Biochemist: The target is a bacterial OB-fold nucleic acid binding domain-containing protein: MKKSLISLFSMLIMSFSVHATEARIEAYKAPFHVGETVMACGKVAQVSQGKKSQYLNLDKSYPNQTLTILIWNRNLKPFEERFGKLDNLEDQKICVRGKITEYKNKLQIQVSNPQYLRLMK

The starting binder is a nanobody: QWQLVESGGGLVQAGGSLRLSCTASGFILSLFNVGWYRQTAGNEREWVAFITANGLTLYADSVKGRFTISRDNAKNTVYLQMNSLKPEDTAVYYCAALRKASGLTYTYWGQGTPVTVSS

In silico complex, binder last:
């Protein structure tokens, strides 16, 4: 009599990474998630240009924005290929995947690749 | 029953002060990230001030230097001291508390306390 080996393969004890699914949040909840990778969603109230970067300010314009999406100019070309001028995103709802960080009492997500930015309908 | 209760709202003249309180019952508030939001009619809630469980404080630019968030763990309470109030601060103020533990998210919202700042 031979033993069945099927149960050993079906019991593949994968250590599930509980971090595999990021929380989807509205941008106004961002202060709860400092230091976390999330999918943050909000309306682009303002697109502005810094010295080395572009900013998408969610919900309100600077300085009262809820959350800033920062795109370094060195990474900008693929975003422009996908979205055109980033000003086209003003008044649009977007979702962004990334880590919420705090800088000088302001919350931001830095995004290096357009695949982490989704325009919502 | 688990709840957050805000108090301390009311009518105040511009330039005045109010202290809002957010008291938890049924859970230990010091384990939570706690924040104040405000909302005016026809608009989404905006965050105002936050204090995390590990002591980081955050302020919206519109209130920075005028508002102070603090904890009193012995009273299971978070305060928002609002100084130099402006008519633009008129809103319903909500307390919210959030904690992540064991893969779960615990979120509580208060019912809100109205603040009116007259000119």
């Amino acid at each position: 009599m031979k033993k069945s080996l099927i149960s050993l393969f079906s019991m593949l004890i994968m250590s599930f990474s509980v971090h595999a699914t990021e929380a989807r949040i509205e941008a106004y909840k961002a202060p709860f998630h400092v230091g976390e990778t999330v999918m943050a969603c909000g309306k682009v109230a303002q697109v502005s240009q810094g010295k080395k970067s572009q900013y998408l300010n969610l919900d309100k314009s600077y300085p009262n924005q809820t959350l800033t999406i920062l795109i370094w100019n060195r990474n900008l070309k693929p975003f422009e290929e996908r979205f055109g001028k980033l000003d086209n995103l003003e008044d649009q709802k977007i979702c962004v995947r990334g880590k919420i960080t705090e800088y000088k009492n302001k919350l931001q997500i830095q995004v290096s690749n357009p695949q982490y930015l989704r325009l919502m309908k | 029953q688990w709840q957050l209760v805000e108090s301390g709202g009311g009518l105040v003249q511009a330039g005045g002060s109010l202290r809002l309180s957010c008291t938890a019952s049924g859970f230990i508030l010091s384990l939570f990230n706690v924040g104040w939001y405000r909302q005016t009619a026809g608009n989404e809630r905006e965050w105002v001030a936050f204090i995390t469980a590990n002591g980081l404080t955050l302020y919206a630019d519109s209130v920075k230097g005028r508002f102070t968030i603090s904890r009193d763990n012995a009273k299971n309470t978070v305060y928002l001291q609002m100084n130099s109030l402006k008519p633009e601060d008129t809103a319903v103020y909500y307390c919210a508390a959030l904690r992540k533990a064991s893969g779960l998210t615990y979120t509580y919202w208060g019912q809100g306390t109205p603040v009116t700042v007259s000119s």

What is the site like?

Structural biologist: It includes the target's helical residues Tyr28, Lys29, Pro31, Phe32 and His33, strand residues such as Glu36, Glu102 and Leu107, and loop residues such as Val34 and Asn105. Numbering is sequential along each chain, with no antibody scheme. All structures and binding effects here are computed, not measured.

Biochemist: What does Leu98→Trp do in the binder's CDR3?

Structural biologist: The starting design has no reliable pose, so Leu98 has no assignable partners. The mutant ranks worse. Its placement is also uncertain, so contacts cannot explain why.

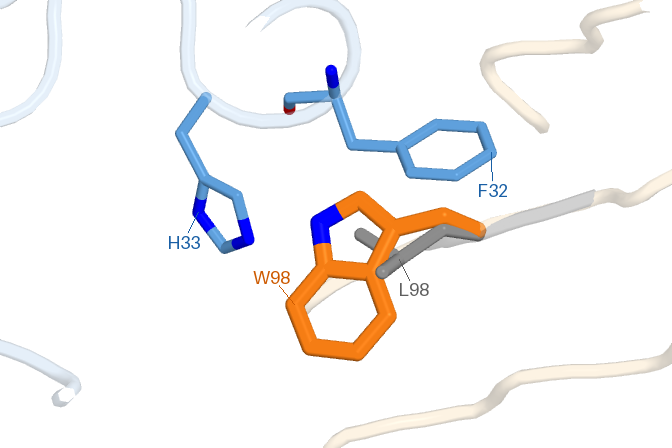
Leu98→Trp near target Phe32 and His33, with the old binder laid onto the new pose, the old side chain gray, the new one orange and target residues blue. These views use one predicted model apiece and draw its polar contacts as dashes; only those that persist from model to model count as bonds in the text.

Biochemist: And Ala96→Asn, in the same loop?

Structural biologist: The partners of Ala96 are equally unknown. The calculation disfavors this mutation, again without a dependable pose to interpret, and the starting design remains the incumbent.

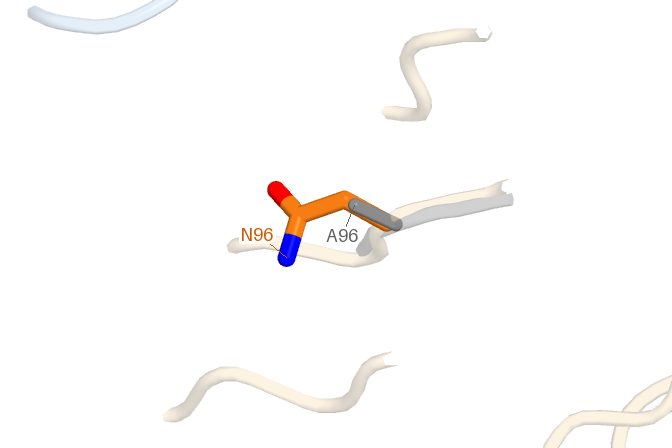
Ala96→Asn, with the old binder laid onto the new pose and no target residue close enough to draw.

Biochemist: What about Thr57→Leu in CDR2?

Structural biologist: Thr57 cannot be placed against the target either. The mutation is predicted to improve binding, and this mutant becomes the incumbent. A credible pose emerges, although Leu57 only grazes target Asn105, so the benefit may be indirect, perhaps through the loop's conformation.

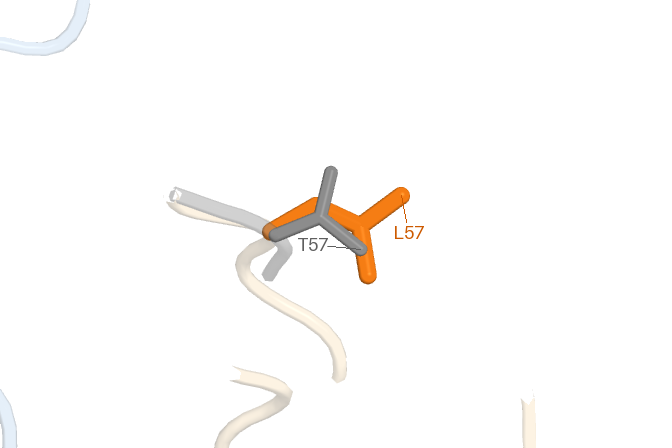
Thr57→Leu, with no target residue near enough to show.

Biochemist: Suppose CDR2 also takes Phe50→Met and Leu58→Ser.

Structural biologist: Phe50 rests on target Pro31 and Phe32, and binder Leu58 lies against target Pro31, Glu102 and Leu107. The pair ranks far worse and is dropped. The binder no longer settles convincingly, plausibly because a hydrophobic patch is weakened, but this mutant cannot apportion the blame.

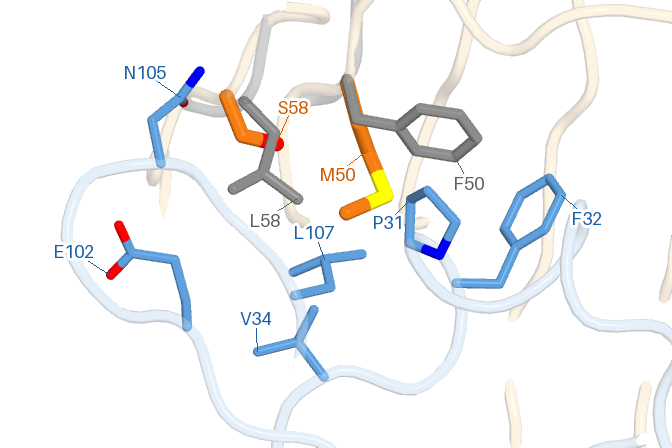
Phe50→Met and Leu58→Ser laid onto the earlier pose, with target Pro31, Phe32, Val34, Glu102, Asn105 and Leu107.

Biochemist: How do Leu56→His in CDR2 and Leu98→Asn in CDR3 fare together?

Structural biologist: Leu56 brushes target Val34 and Glu102, while Leu98 sits against target Phe32 and His33. The combination is predicted to be neutral, so the incumbent stays. His56 hydrogen-bonds to target Glu102, and Asn98 keeps only the Phe32 contact. A polar gain may offset lost packing.

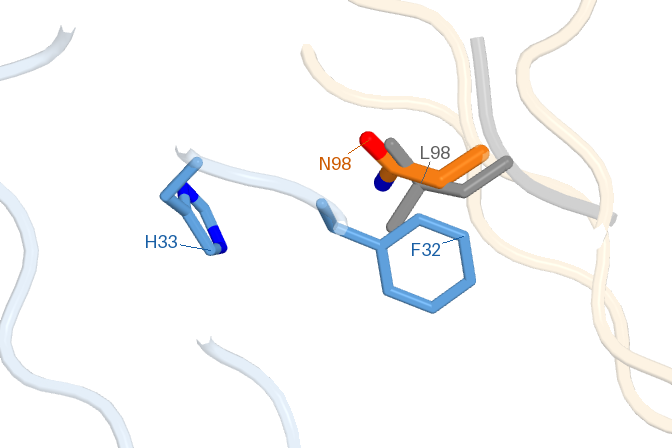
Leu98→Asn beside target Phe32 and His33.

Biochemist: And Leu98→Val alone?

Structural biologist: This removes the same leucine from target Phe32 and His33. It is predicted to impair binding and is not kept. The pose becomes uncertain; perhaps the shorter, beta-branched valine reaches those rings poorly.

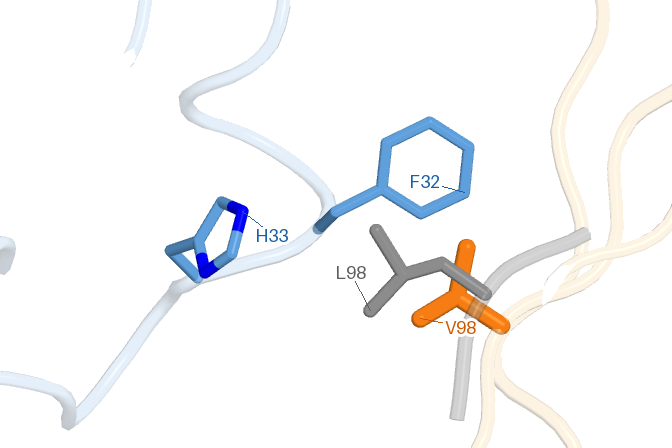
Leu98→Val with target Phe32 and His33.

Biochemist: What happens with Thr107→Glu in CDR3?

Structural biologist: Thr107 has no consistent partner on the target. The modelled interface improves, and the mutation is carried forward. Glu107 forms a salt bridge with target Lys29, which suggests that its added length and negative charge recruit a lysine that threonine leaves unused.

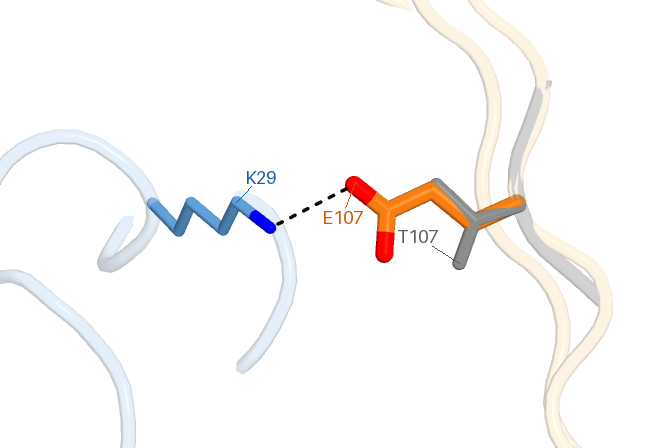
Thr107→Glu and target Lys29, with the old binder laid onto the new pose.

Biochemist: What if that position then changes again, Glu107→Trp?

Structural biologist: Glu107 holds the salt bridge to target Lys29. The mutant is strongly disfavored, so glutamate stays. Trp107 lies against target Lys29 and Phe32, while binder Leu98 loses target His33. Aromatic packing here seems a poor substitute for the charge pair.

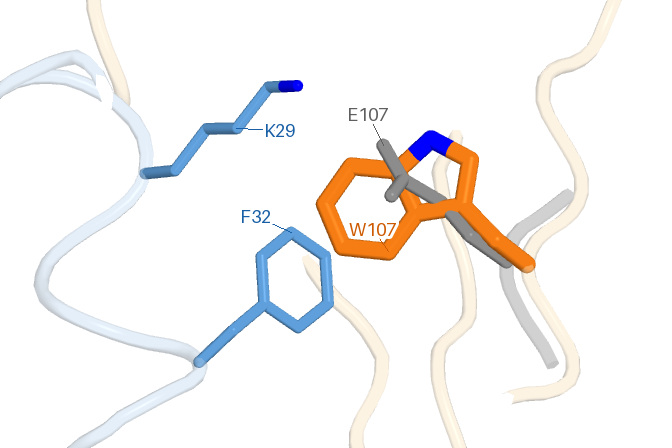
Glu107→Trp beside target Lys29 and Phe32.

Biochemist: How about Asn33→Gly in CDR1?

Structural biologist: The binder's Asn33 hydrogen-bonds to the backbone of target Phe32. The mutant ranks better and becomes the incumbent. Gly33 only skims Phe32, and binder Leu98 loses target His33, so the contacts do not explain the gain. Glycine might relieve crowding or let the loop adjust.

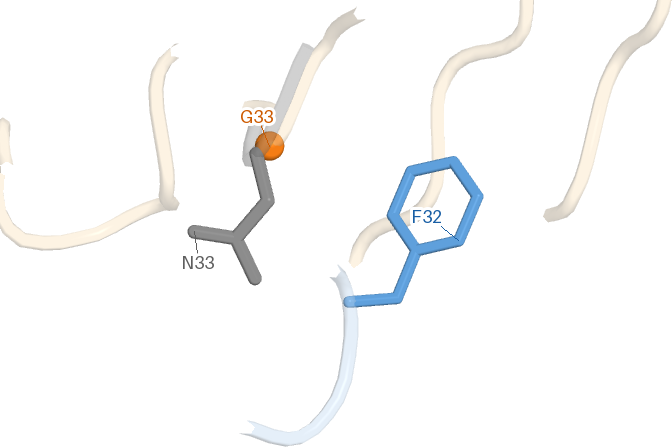
Asn33→Gly next to target Phe32.

Biochemist: Take Ala96→Tyr with Lys100→His, both in CDR3.

Structural biologist: Ala96 sits against target Phe32. Lys100 hydrogen-bonds to target His33 and lies along target Glu36, forming a salt bridge with it. The modelled interface deteriorates sharply, and both mutations are discarded. No trustworthy pose remains. Tyrosine may crowd Phe32, and the shorter, mostly uncharged histidine may forfeit the salt bridge, but neither effect is isolated.

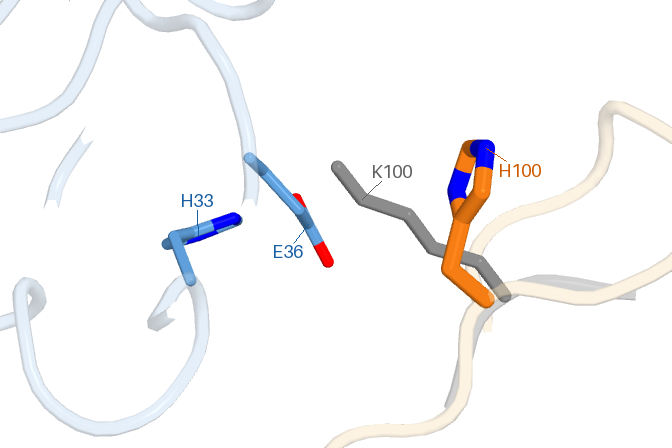
Lys100→His laid onto the earlier pose, with target His33 and Glu36.

Biochemist: What does Thr52→Leu do in CDR2?

Structural biologist: Thr52 makes glancing contact with target Pro31 and Val34. The ranking is essentially unchanged, and threonine stays. Leu52 presses on Val34, but the pose shifts and binder Leu56 comes off target Glu102, so one contact may simply be traded for another.

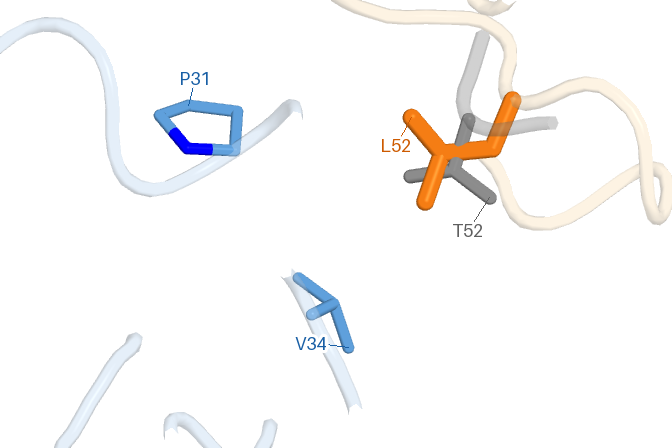
Thr52→Leu near target Pro31 and Val34.

Biochemist: And Tyr59→Ser in CDR2 with Leu98→Trp?

Structural biologist: Tyr59 hydrogen-bonds through its backbone to target Asn105, and Leu98 now leans on target Phe32. The calculation is indifferent to the pair, which is not adopted. Ser59 keeps the backbone bond. Trp98 meets target Phe32 and His33 and hydrogen-bonds to the Phe32 backbone, while binder Glu107 and Trp109 also reach Phe32. However, binder Lys100 loses its packing and salt bridge with target Glu36, possibly cancelling those gains.

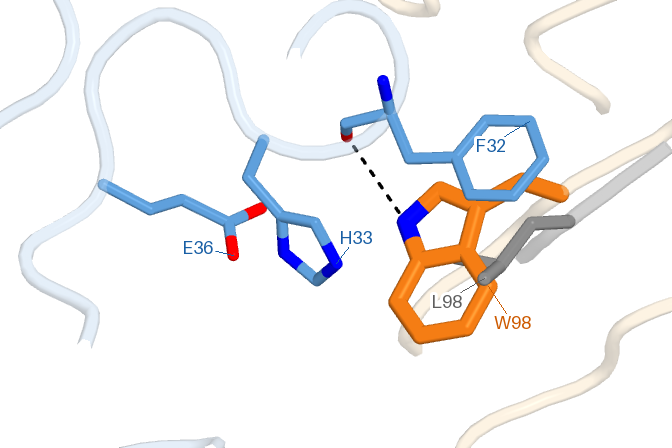
Leu98→Trp with target Phe32, His33 and Glu36.

Biochemist: What about Ser102→Gly in CDR3?

Structural biologist: The binder's Ser102 makes no lasting contact with the target. The mutation is predicted to be neutral, leaving the incumbent in place. Glycine finds no partner either, consistent with a position outside the interface.

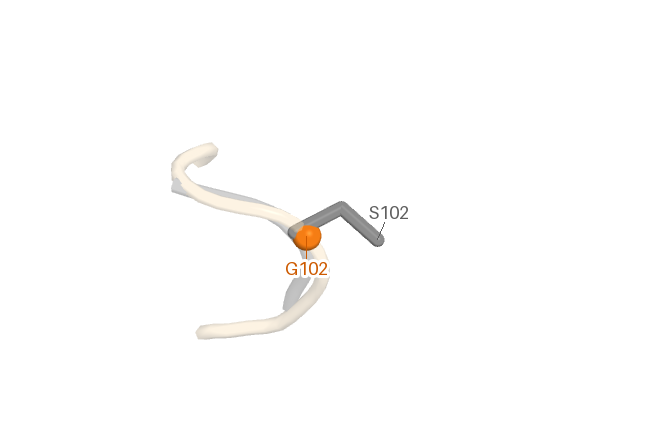
Ser102→Gly, with no target residue within drawing range.

Biochemist: And Ala97→Tyr in that loop?

Structural biologist: Ala97 lightly touches target Phe32. The mutant ranks about the same and is set aside. Tyr97 engages Phe32 no better, so its ring probably points elsewhere. Binder Glu107 gains packing against target Lys29, while binder Lys100 loses packing against target Glu36.

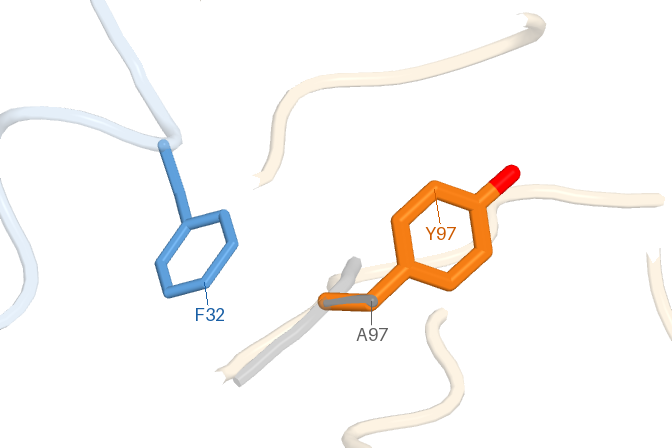
Ala97→Tyr near target Phe32.

Biochemist: How does Phe50→Met behave by itself?

Structural biologist: Phe50 still covers target Pro31 and Phe32. The mutation is predicted to be deleterious, so phenylalanine stays. Met50 touches the same pair, binder Leu58 gains target Glu102 and Asn105, and binder Leu98 regains target His33. Yet the binder's framework Trp47 loses its hydrogen bond to the backbone of target Thr66 and its packing against target Leu107. A rigid ring at position 50 may seat this face better than a flexible chain.

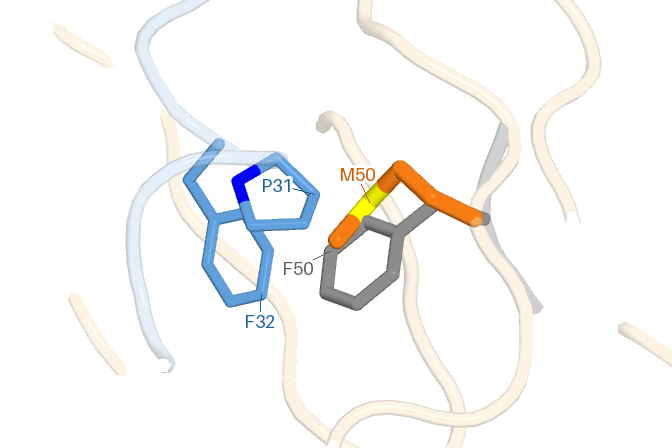
Phe50→Met against target Pro31 and Phe32.

Biochemist: What of Phe50→Val combined with Glu107→Pro?

Structural biologist: Phe50 contacts target Pro31 and Phe32, and Glu107 pairs with target Lys29. This mutant is predicted to impair binding greatly and is dropped. Val50 reaches only Pro31. Pro107 touches Lys29 and Phe32 but cannot form a salt bridge, and binder Thr105 picks up target Ala23. Losing the ring and losing the charge probably both matter, since separate replacements at each position also rank worse.

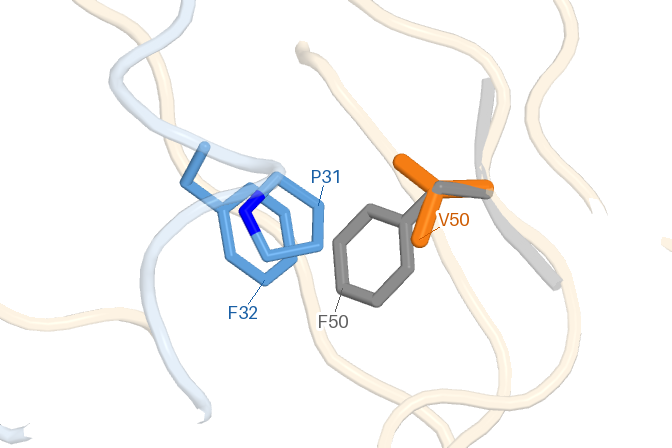
Phe50→Val with target Pro31 and Phe32.

Biochemist: And Tyr59→Val together with Leu98→Tyr?

Structural biologist: Tyr59 has its backbone bond to target Asn105, and Leu98 its contact with target Phe32. The calculation favors the pair, and both are kept. Val59 preserves the bond, Tyr98 spans target Phe32 and His33, and binder Glu107 and Trp109 close in on Phe32. Binder Lys64 loses target Asn105, and binder Lys100 loses its packing and salt bridge with target Glu36. Fuller enclosure of Phe32 may help, but the neutral Ser59 and Trp98 pair makes similar contacts, so the explanation is incomplete and neither mutation earns sole credit.

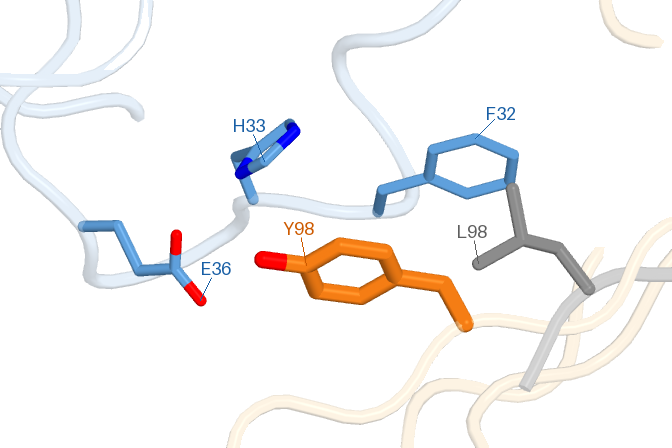
Leu98→Tyr with target Phe32, His33 and Glu36.

Biochemist: Which design ranks best overall?

Structural biologist: The one carrying Asn33→Gly, Thr57→Leu, Tyr59→Val, Leu98→Tyr and Thr107→Glu. It ranks far better than the start, and its predicted interface is moderately confident. Its sequence is: QWQLVESGGGLVQAGGSLRLSCTASGFILSLFGVGWYRQTAGNEREWVAFITANGLLLVADSVKGRFTISRDNAKNTVYLQMNSLKPEDTAVYYCAAYRKASGLTYEYWGQGTPVTVSS

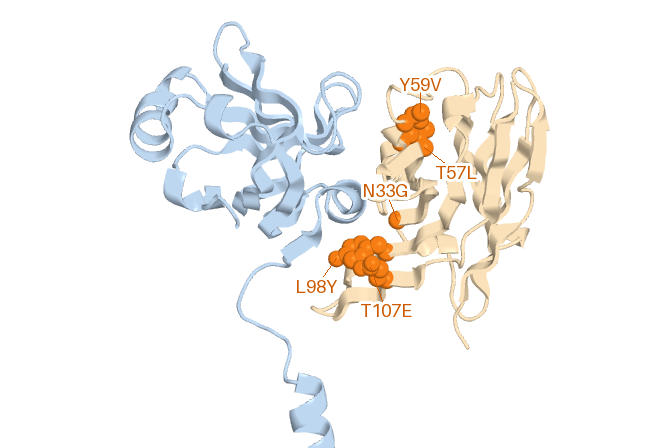
The whole final complex, with the target pale blue, the binder pale orange and side chains that differ from the start as orange spheres.

Biochemist: So what does this target want from a binder?

Structural biologist: The predictions favor a hydrophobic enclosure around target Pro31 and Phe32. On the binder, that means an aromatic Phe50 and, on the evidence of paired mutations, probably a nonpolar Leu58, a small Ala96, and Tyr98 accompanied by Val59. They also favor an acidic residue at binder position 107 facing target Lys29, and, for less clear reasons, binder Gly33 and Leu57. Position 59 holds target Asn105 through its backbone with every side chain tried.

The modelled framework contributes too, though no mutant tests it. Binder Tyr37, Glu44, Arg45 and Trp109 surround target Tyr28, and binder Trp47 engages target Pro31, Thr66 and Leu107. Binder Glu46 and Asp61 pair with target Lys60 and Lys106, respectively.

The predictions argue against giving up the binder's ring at 50 or its charge at 107, against valine at 98, and probably against enlarging 96. Extra bulk at 52 or 97 brings no computed benefit, and a new contact is best judged alongside whatever is lost elsewhere.